# Mutating a minibinder against a tRNA-binding domain

The target was a tRNA-binding domain-containing protein, possibly represented here by just one of its domains. The site combined a strand rich in threonine and charged residues with a short acidic helix and nearby hydrophobic side chains.

Target sequence: MSDANVPAEISWADFERVLIVAGTVTRVEAFPEARRPAWKVWVDFGPYGERKTSAQIVSLYRPEDLVGRQIVGVINFPEKQVGPFRSQFLLTGFHTDEGVVITTVERPVPNGSRLS

The starting 75-residue minibinder: SASPAERLDRALAVLRQAHARHPDNPNVKVNISIVEGLKRRGRVSEAALRALPRNTARIVRELGLPDIDTERLFQ

Structure prediction before any mutation:
């Protein structure tokens, strides 16, 4: 039995450098060009504007399950080119045997609310 | 202004016209599923309702279907 490998301790300043924000899904599209099944997802992050990403969440989520849902994203990574599509944020979630389970807020919050 | 139910019905009507012209287009199908799902849900976020006319009109424009009237989506 092995122990979990815990990275080095961080400061509060380290945590604050990661911009983690709630937003509402406003648009979903098919991504047939993706090597693995994925949705293209647009999210309204309020004052931070609308941002898009692709996410491998097809096994657990239909587009109608996503539009109108609040999610938690990391919005200050560099943009990433995924085939013909430019990904602008990380849609957070957990890998499970059934697929990726995305995060949400327990109650509605304003779009642009920062996780702290 | 139009009620949430009216907005959903208008978007669906436009998407069904686009579907008739492009029955295999994946994003027409996806958007029909989205609108039908929103109708079933009974509670629809204002952000989703605000985005709906723009998303629907974008599909019509991207498919090159200027004969499909999208003006009522914004009323």
């Amino acid at each position: 039995m092995s122990d979990a490998n815990v990275p080095a301790e961080i400061s509060w300043a380290d945590f604050e450098r990661v911009l983690i924000v709630a937003g509402t899904v406003t648009r979903v599209e098919a991504f047939p060009e993706a090597r693995r099944p994925a949705w293209k997802v647009w999210v309204d992050f309020g004052p931070y504007g609308e941002r898009k990403t692709s996410a491998q969440i097809v096994s657990l989520y239909r587009p109608e399950d996503l539009v109108g849902r609040q999610i938690v994203g990391v919005i200050n990574f560099p943009e990433k080119q995924v085939g013909p599509f430019r990904s602008q944020f990380l849609l957070t979630g957990f890998h499970t045997d059934e697929g990726v389970v995305i995060t949400t807020v327990e109650r509605p919050v304003p779009n642009g609310s920062r996780l702290s | 202004s139009a009620s949430p139910a009216e907005r959903l019905d208008r978007a669906l009507a436009v998407l069904r016209q686009a579907h008739a012209r492009h029955p295999d287009n994946p994003n027409v199908k996806v958007n029909i599923s989205i609108v039908e799902g929103l109708k079933r849900r009974g509670r629809v976020s204002e952000a989703a309702l605000r985005a709906l006319p723009r998303n629907t009109a974008r599909i019509v424009r991207e498919l090159g279907l200027p004969d499909i009237d999208t003006e009522r989506l914004f009323q």

Binder helix 2 lay against target E29, A30 and the stretch from P63 to V67, while helix 3 ran along target T24, T26 and R27. All structures and binding outcomes here are computational predictions, and none came from an assay.

## R40→M and R41→L

With R40→M and R41→L, predicted association was strongly disfavored relative to the starting design. In binder helix 2, R40 had only grazed target E64, but R41 had hydrogen-bonded to the backbone of target E64 and V67. Leucine's side chain cannot donate such bonds, which may explain why no reliable pose emerged.

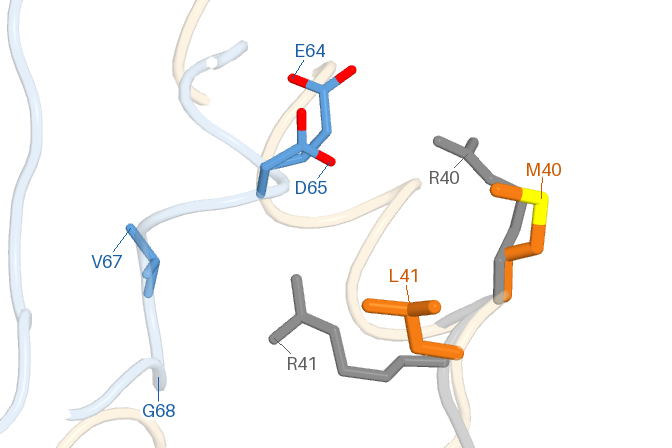
R40→M and R41→L, laid onto the earlier pose near target E64, D65 and V67, with old side chains gray, new ones orange and target residues blue. Only one of the repeated predictions is pictured each time, with dashes for its possible hydrogen bonds; a bond that most other predictions lack is treated as absent in the text.

## R41→M and A51→K

The variant with R41→M and A51→K was modelled as a severely compromised binder. Methionine kept much of arginine's reach without its hydrogen-bond donors. In helix 3, lysine put a long, charged side chain where alanine had rested against target T26. Either could have caused the loss of a dependable pose.

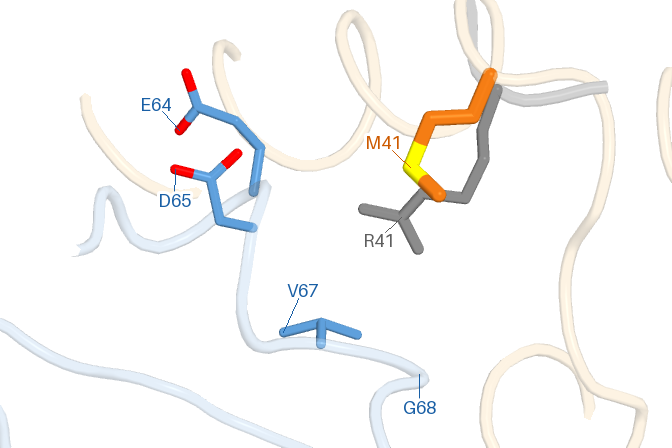
R41→M, overlaid on the earlier pose beside target E64, D65 and V67.

## V30→L and R58→Y

The calculation flagged V30→L with R58→Y for a large affinity loss. Binder V30 had sat against target P63, and binder R58 against target R27 despite their shared charge. The placement became uncertain, perhaps because leucine crowded the proline or tyrosine fitted poorly where a flexible arginine had been.

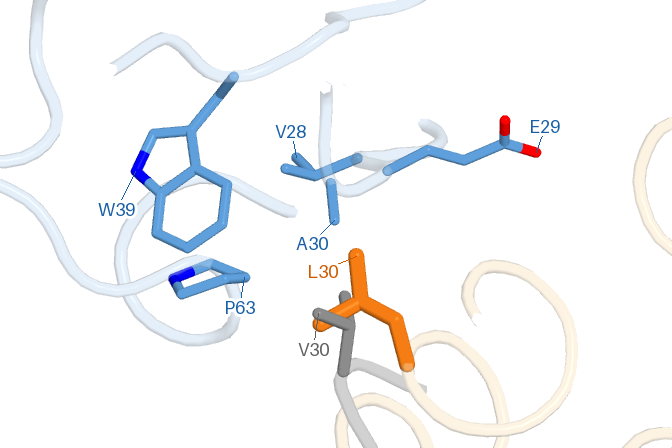
V30→L among target V28, A30, W39 and P63.

## I34→N and R58→Y

For the binder carrying I34→N and R58→Y, modelled association fell far below that of the start, with no settled pose. Binder I34 had covered target P63 and V67, a hydrophobic surface that offers asparagine's amide little. Since R58→Y again altered the contact with target R27, the blame could not be divided.

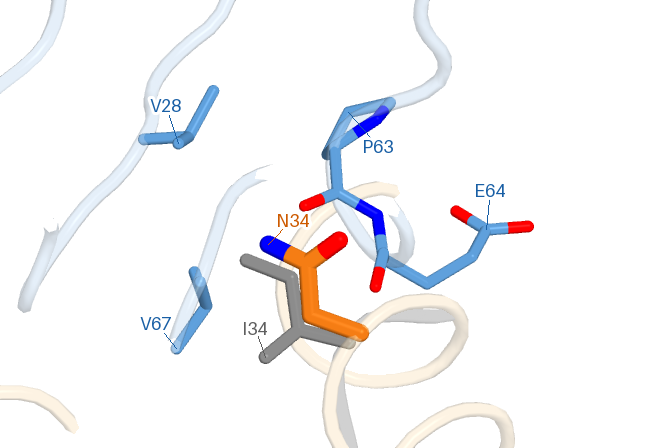
I34→N, superimposed on the earlier pose near target P63, E64 and V67.

## N27→F, S33→K and L38→E

Combining N27→F, S33→K and L38→E gave a much poorer predicted binder that could not be placed reliably. Binder N27 had leaned on target E29 and hydrogen-bonded to the backbone of target A30, a bond phenylalanine's ring cannot make. Binder S33 and L38 had only brushed target E64 and V67, respectively, though glutamate at 38 may have been unwelcome beside the acidic helix.

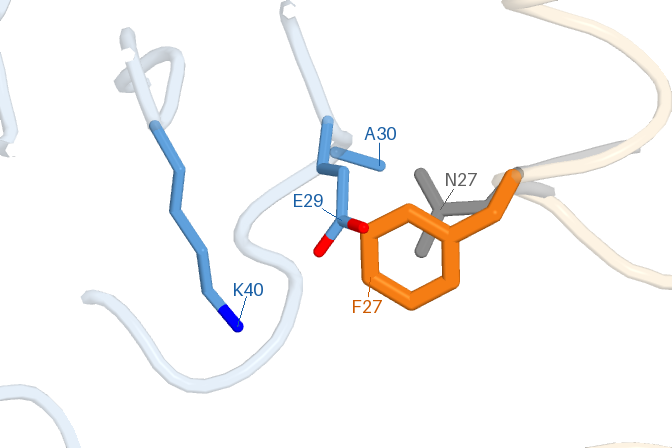
N27→F, laid onto the earlier pose beside target E29, A30 and K40.

## P26→V, I34→D and R58→E

A large computed affinity loss accompanied P26→V, I34→D and R58→E. Binder P26 had rested on target A30 at the start of helix 2, a place that suits proline. Glutamate at 58 could in principle attract target R27, but aspartate at 34 put a charge against hydrophobic target P63 and V67, plausibly a greater cost. No credible pose remained.

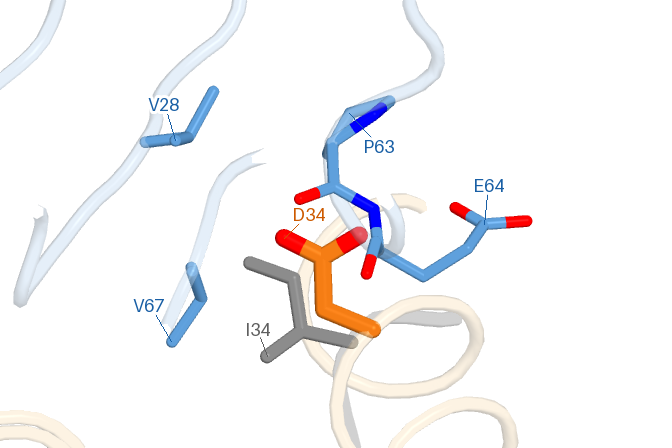
I34→D, overlaid on the earlier pose near target P63, E64 and V67.

## G37→D and A51→S

With G37→D and A51→S, predicted association was heavily disfavored and the pose was unresolved. Binder G37 had just reached target E64, so a side chain there might be crowded, and an acidic one repelled. Serine made the small contact between binder position 51 and target T26 more polar.

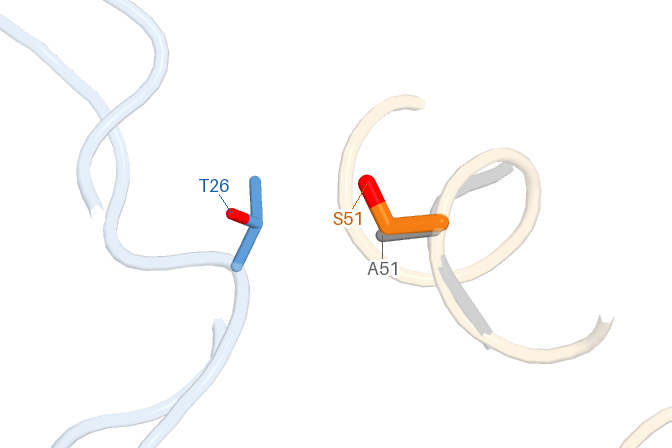
A51→S, superimposed on the earlier pose next to target T26.

## R40→Y, A48→H and R58→E

The variant with R40→Y, A48→H and R58→E came out as a far weaker predicted binder, without a trustworthy pose. Tyrosine removed a positive charge near target E64. Histidine added bulk where binder A48 had skimmed target V67 and G68, and may not have fitted. Reversing the charge facing target R27 did not rescue this combination either.

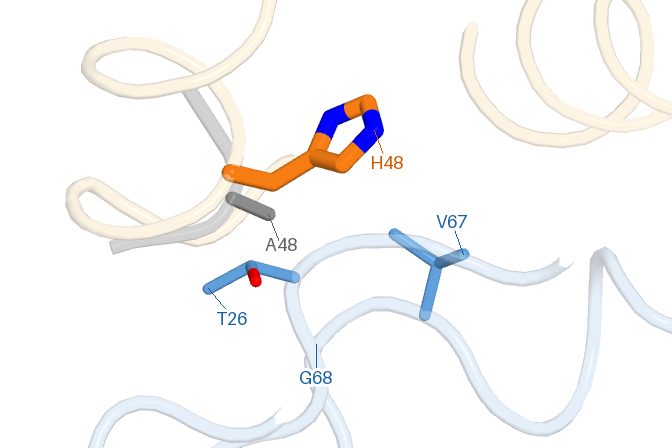
A48→H with target T26, V67 and G68.

## G37→Y and N55→H

G37→Y with N55→H was flagged for a steep loss of predicted affinity. Binder N55 had hydrogen-bonded to the backbone of target T26 and lain against target R27. Histidine can also hydrogen-bond, but with different geometry, while tyrosine at 37 needed far more room near target E64 than glycine. Either could account for the uncertain docking.

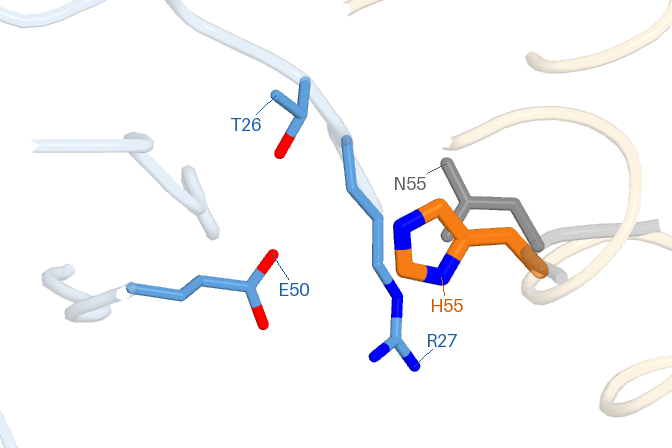
N55→H, laid onto the earlier pose near target T26, R27 and E50.

## P26→V, R41→M and E62→Y

For P26→V, R41→M and E62→Y together, computed association was much less favorable than for the starting design, still the best design so far. Tyrosine removed the like-charge pairing of binder E62 with target E29. Any benefit was apparently outweighed by losing the backbone bonds of binder R41 or the proline against target A30, and no firm pose was found.

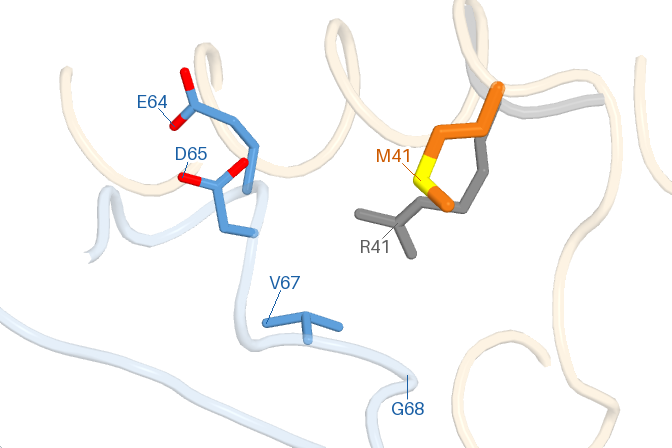
R41→M, overlaid on the earlier pose beside target E64, D65 and V67.

## L38→F and I59→L

The variant with L38→F and I59→L was modelled as an improved binder. Where leucine had hardly reached target V67, binder F38 packed against both target V67 and E64. A broad ring can cover a valine and the nonpolar stem of a glutamate together. Nearby, binder R41 gained packing against target E64 and a salt bridge to target D65.

Position 59 in helix 3 made no lasting target contact before or after. Phenylalanine was therefore the likelier cause, although it was not tested alone. Both mutations were carried forward in the best design so far.

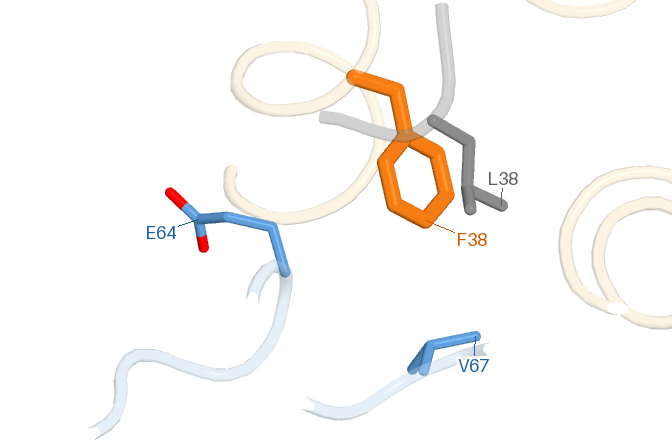
L38→F against target E64 and V67.

## P26→L, I34→V and R41→Y

Adding P26→L, I34→V and R41→Y brought a large predicted affinity loss and no reliable pose. Binder P26 had by then only grazed target A30, and valine shortened the side chain lying on target P63. The likeliest cost was at binder position 41, where uncharged tyrosine could not keep the salt bridge to target D65.

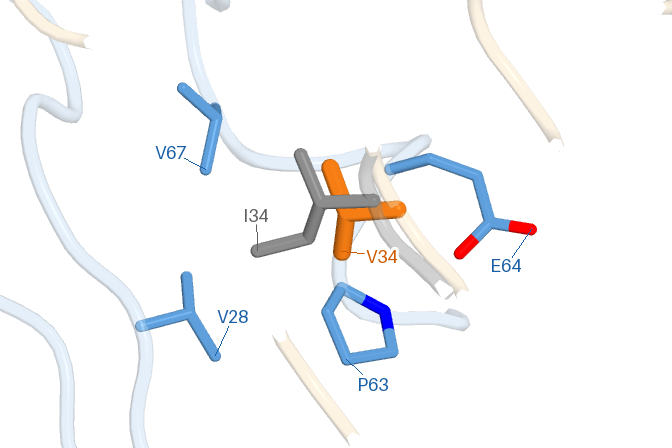
I34→V, superimposed on the earlier pose near target P63, E64 and V67.

## H22→F and A47→R

With H22→F and A47→R, modelled association was disfavored relative to the best design so far. Binder A47 had lightly touched target T24 and G68, whereas arginine packed against target T24 and hydrogen-bonded to it. Loop position 22 had no steady target contact in either form. The contacts did not explain the decline, and the added bond did not ensure a better design.

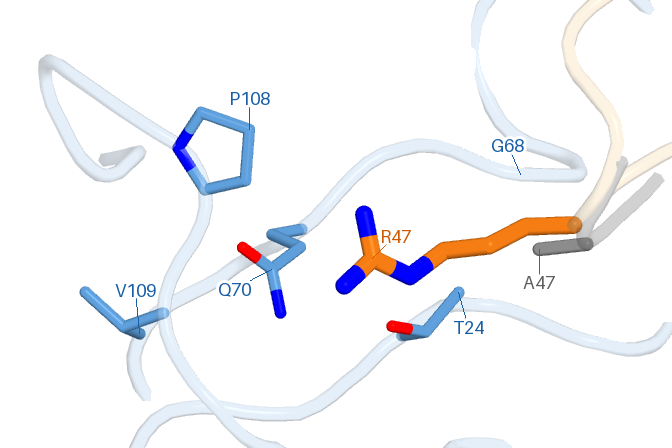
A47→R near target T24, G68 and Q70.

## S33→T, G37→E and R58→Y

S33→T, G37→E and R58→Y produced a badly compromised binder in the prediction, with no clear placement. In the best design so far, binder S33 hydrogen-bonded to target E64. Threonine kept the hydroxyl but added a branch, and glutamate at 37 brought bulk and negative charge toward that same target residue. Tyrosine again replaced the arginine against target R27, leaving several possible causes.

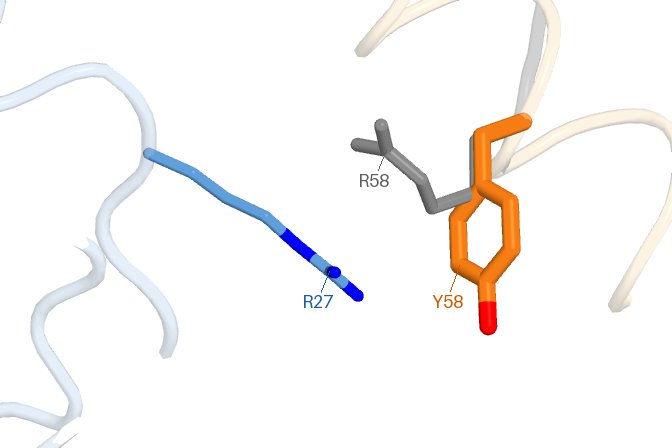
R58→Y, laid onto the earlier pose beside target R27.

## N27→G, F38→H and R41→N

The calculation flagged N27→G, F38→H and R41→N for a major affinity loss. Glycine removed the side chain that met target E29 and A30, and histidine offered target V67 a smaller, more polar ring. Asparagine was uncharged and probably too short to replace arginine at target E64 and D65. The pose plausibly dissolved because helix 2 was weakened at both ends.

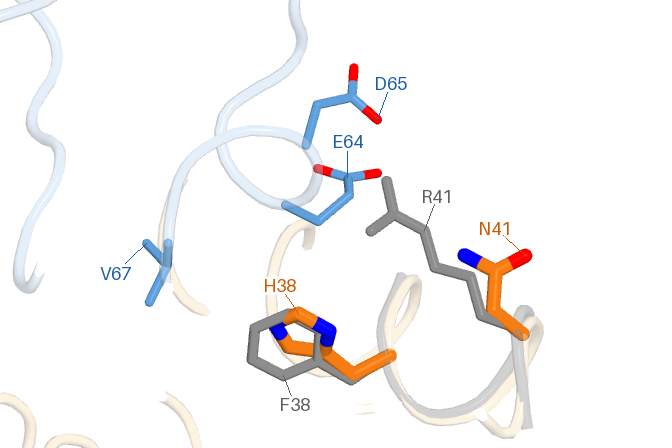
F38→H and R41→N, overlaid on the earlier pose near target E64, D65 and V67.

## A2→P, H19→Q and N25→D

For the binder carrying A2→P, H19→Q and N25→D, predicted association was favored over the best design so far. Positions 2 and 25 lay in binder loops and 19 in helix 1. None held a steady target contact before or after, so contacts did not explain the gain. Aspartate just ahead of helix 2 may have stabilized its start, but no mutation was isolated. All three were carried forward.

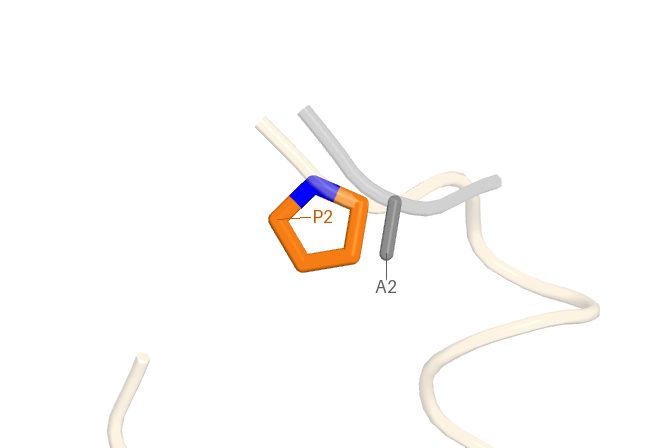
A2→P, with no target residue close enough to be drawn.

## F38→N, R41→Y and R58→Q

The variant with F38→N, R41→Y and R58→Q was modelled as a much weaker binder, lacking a dependable pose. It removed like-charge pairings of binder R41 with target R62 and binder R58 with target R27. It also gave up the ring against target E64 and V67 and the salt bridge to target D65, which probably mattered more.

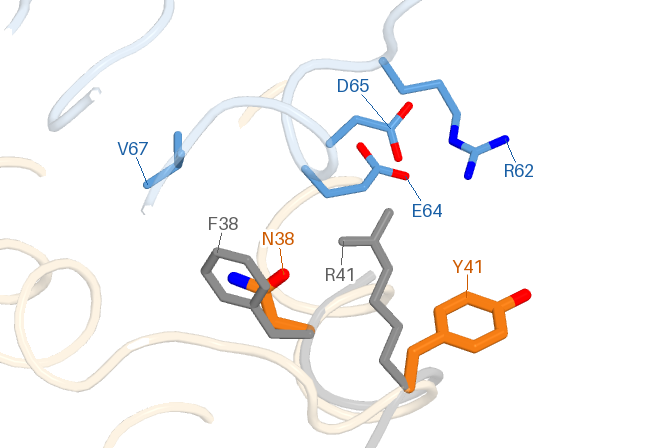
F38→N and R41→Y, superimposed on the earlier pose near target R62, E64, D65 and V67.

## The overall best design

The best design carried A2→P, H19→Q, N25→D, L38→F and I59→L. It was predicted to bind better than the start, with a confidently modelled interface.

Final sequence: SPSPAERLDRALAVLRQAQARHPDDPNVKVNISIVEGFKRRGRVSEAALRALPRNTARLVRELGLPDIDTERLFQ

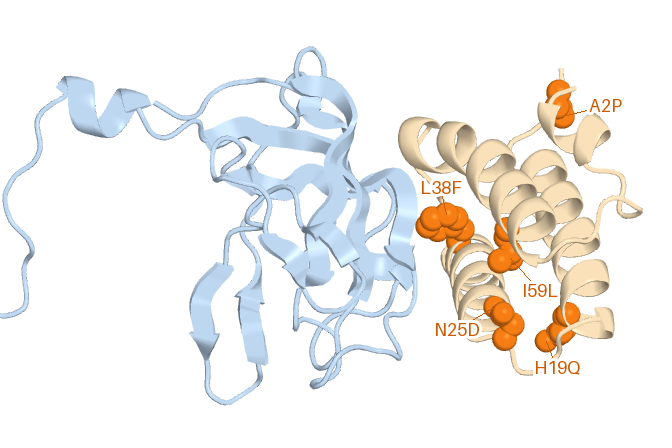
The final complex, with the target pale blue, the binder pale orange and side chains that differ from the start as orange spheres.

## What this target wants from a binder

Because mutations always came in groups, preferences at single positions remained inferences. The predictions favored a hydrophobic face on binder helix 2: V30 against target A30, W39 and P63, I34 against target P63 and V67, and F38 against target E64 and V67.

Around that face, they favored hydrogen-bond donors and positive charge. Binder R41 bonded to the backbone of target E64 and paired with target D65, while binder S33 and R40 engaged target E64. Binder P26 and N27 held the other end at target A30.

On helix 3, the models favored small side chains, with binder A48 against target V67 and A51 against target T26, and kept N55 for its bond to the target T26 backbone. Binder R58 lay against target R27, which also formed a salt bridge with binder E62.

The predictions argued against polar residues at binder positions 34 and 38, bulky or acidic ones at 37, and any replacement tried for R41. Every variant that changed R58 also fared far worse in the models, so a nearby like charge was not reason enough to remove a well-packed side chain.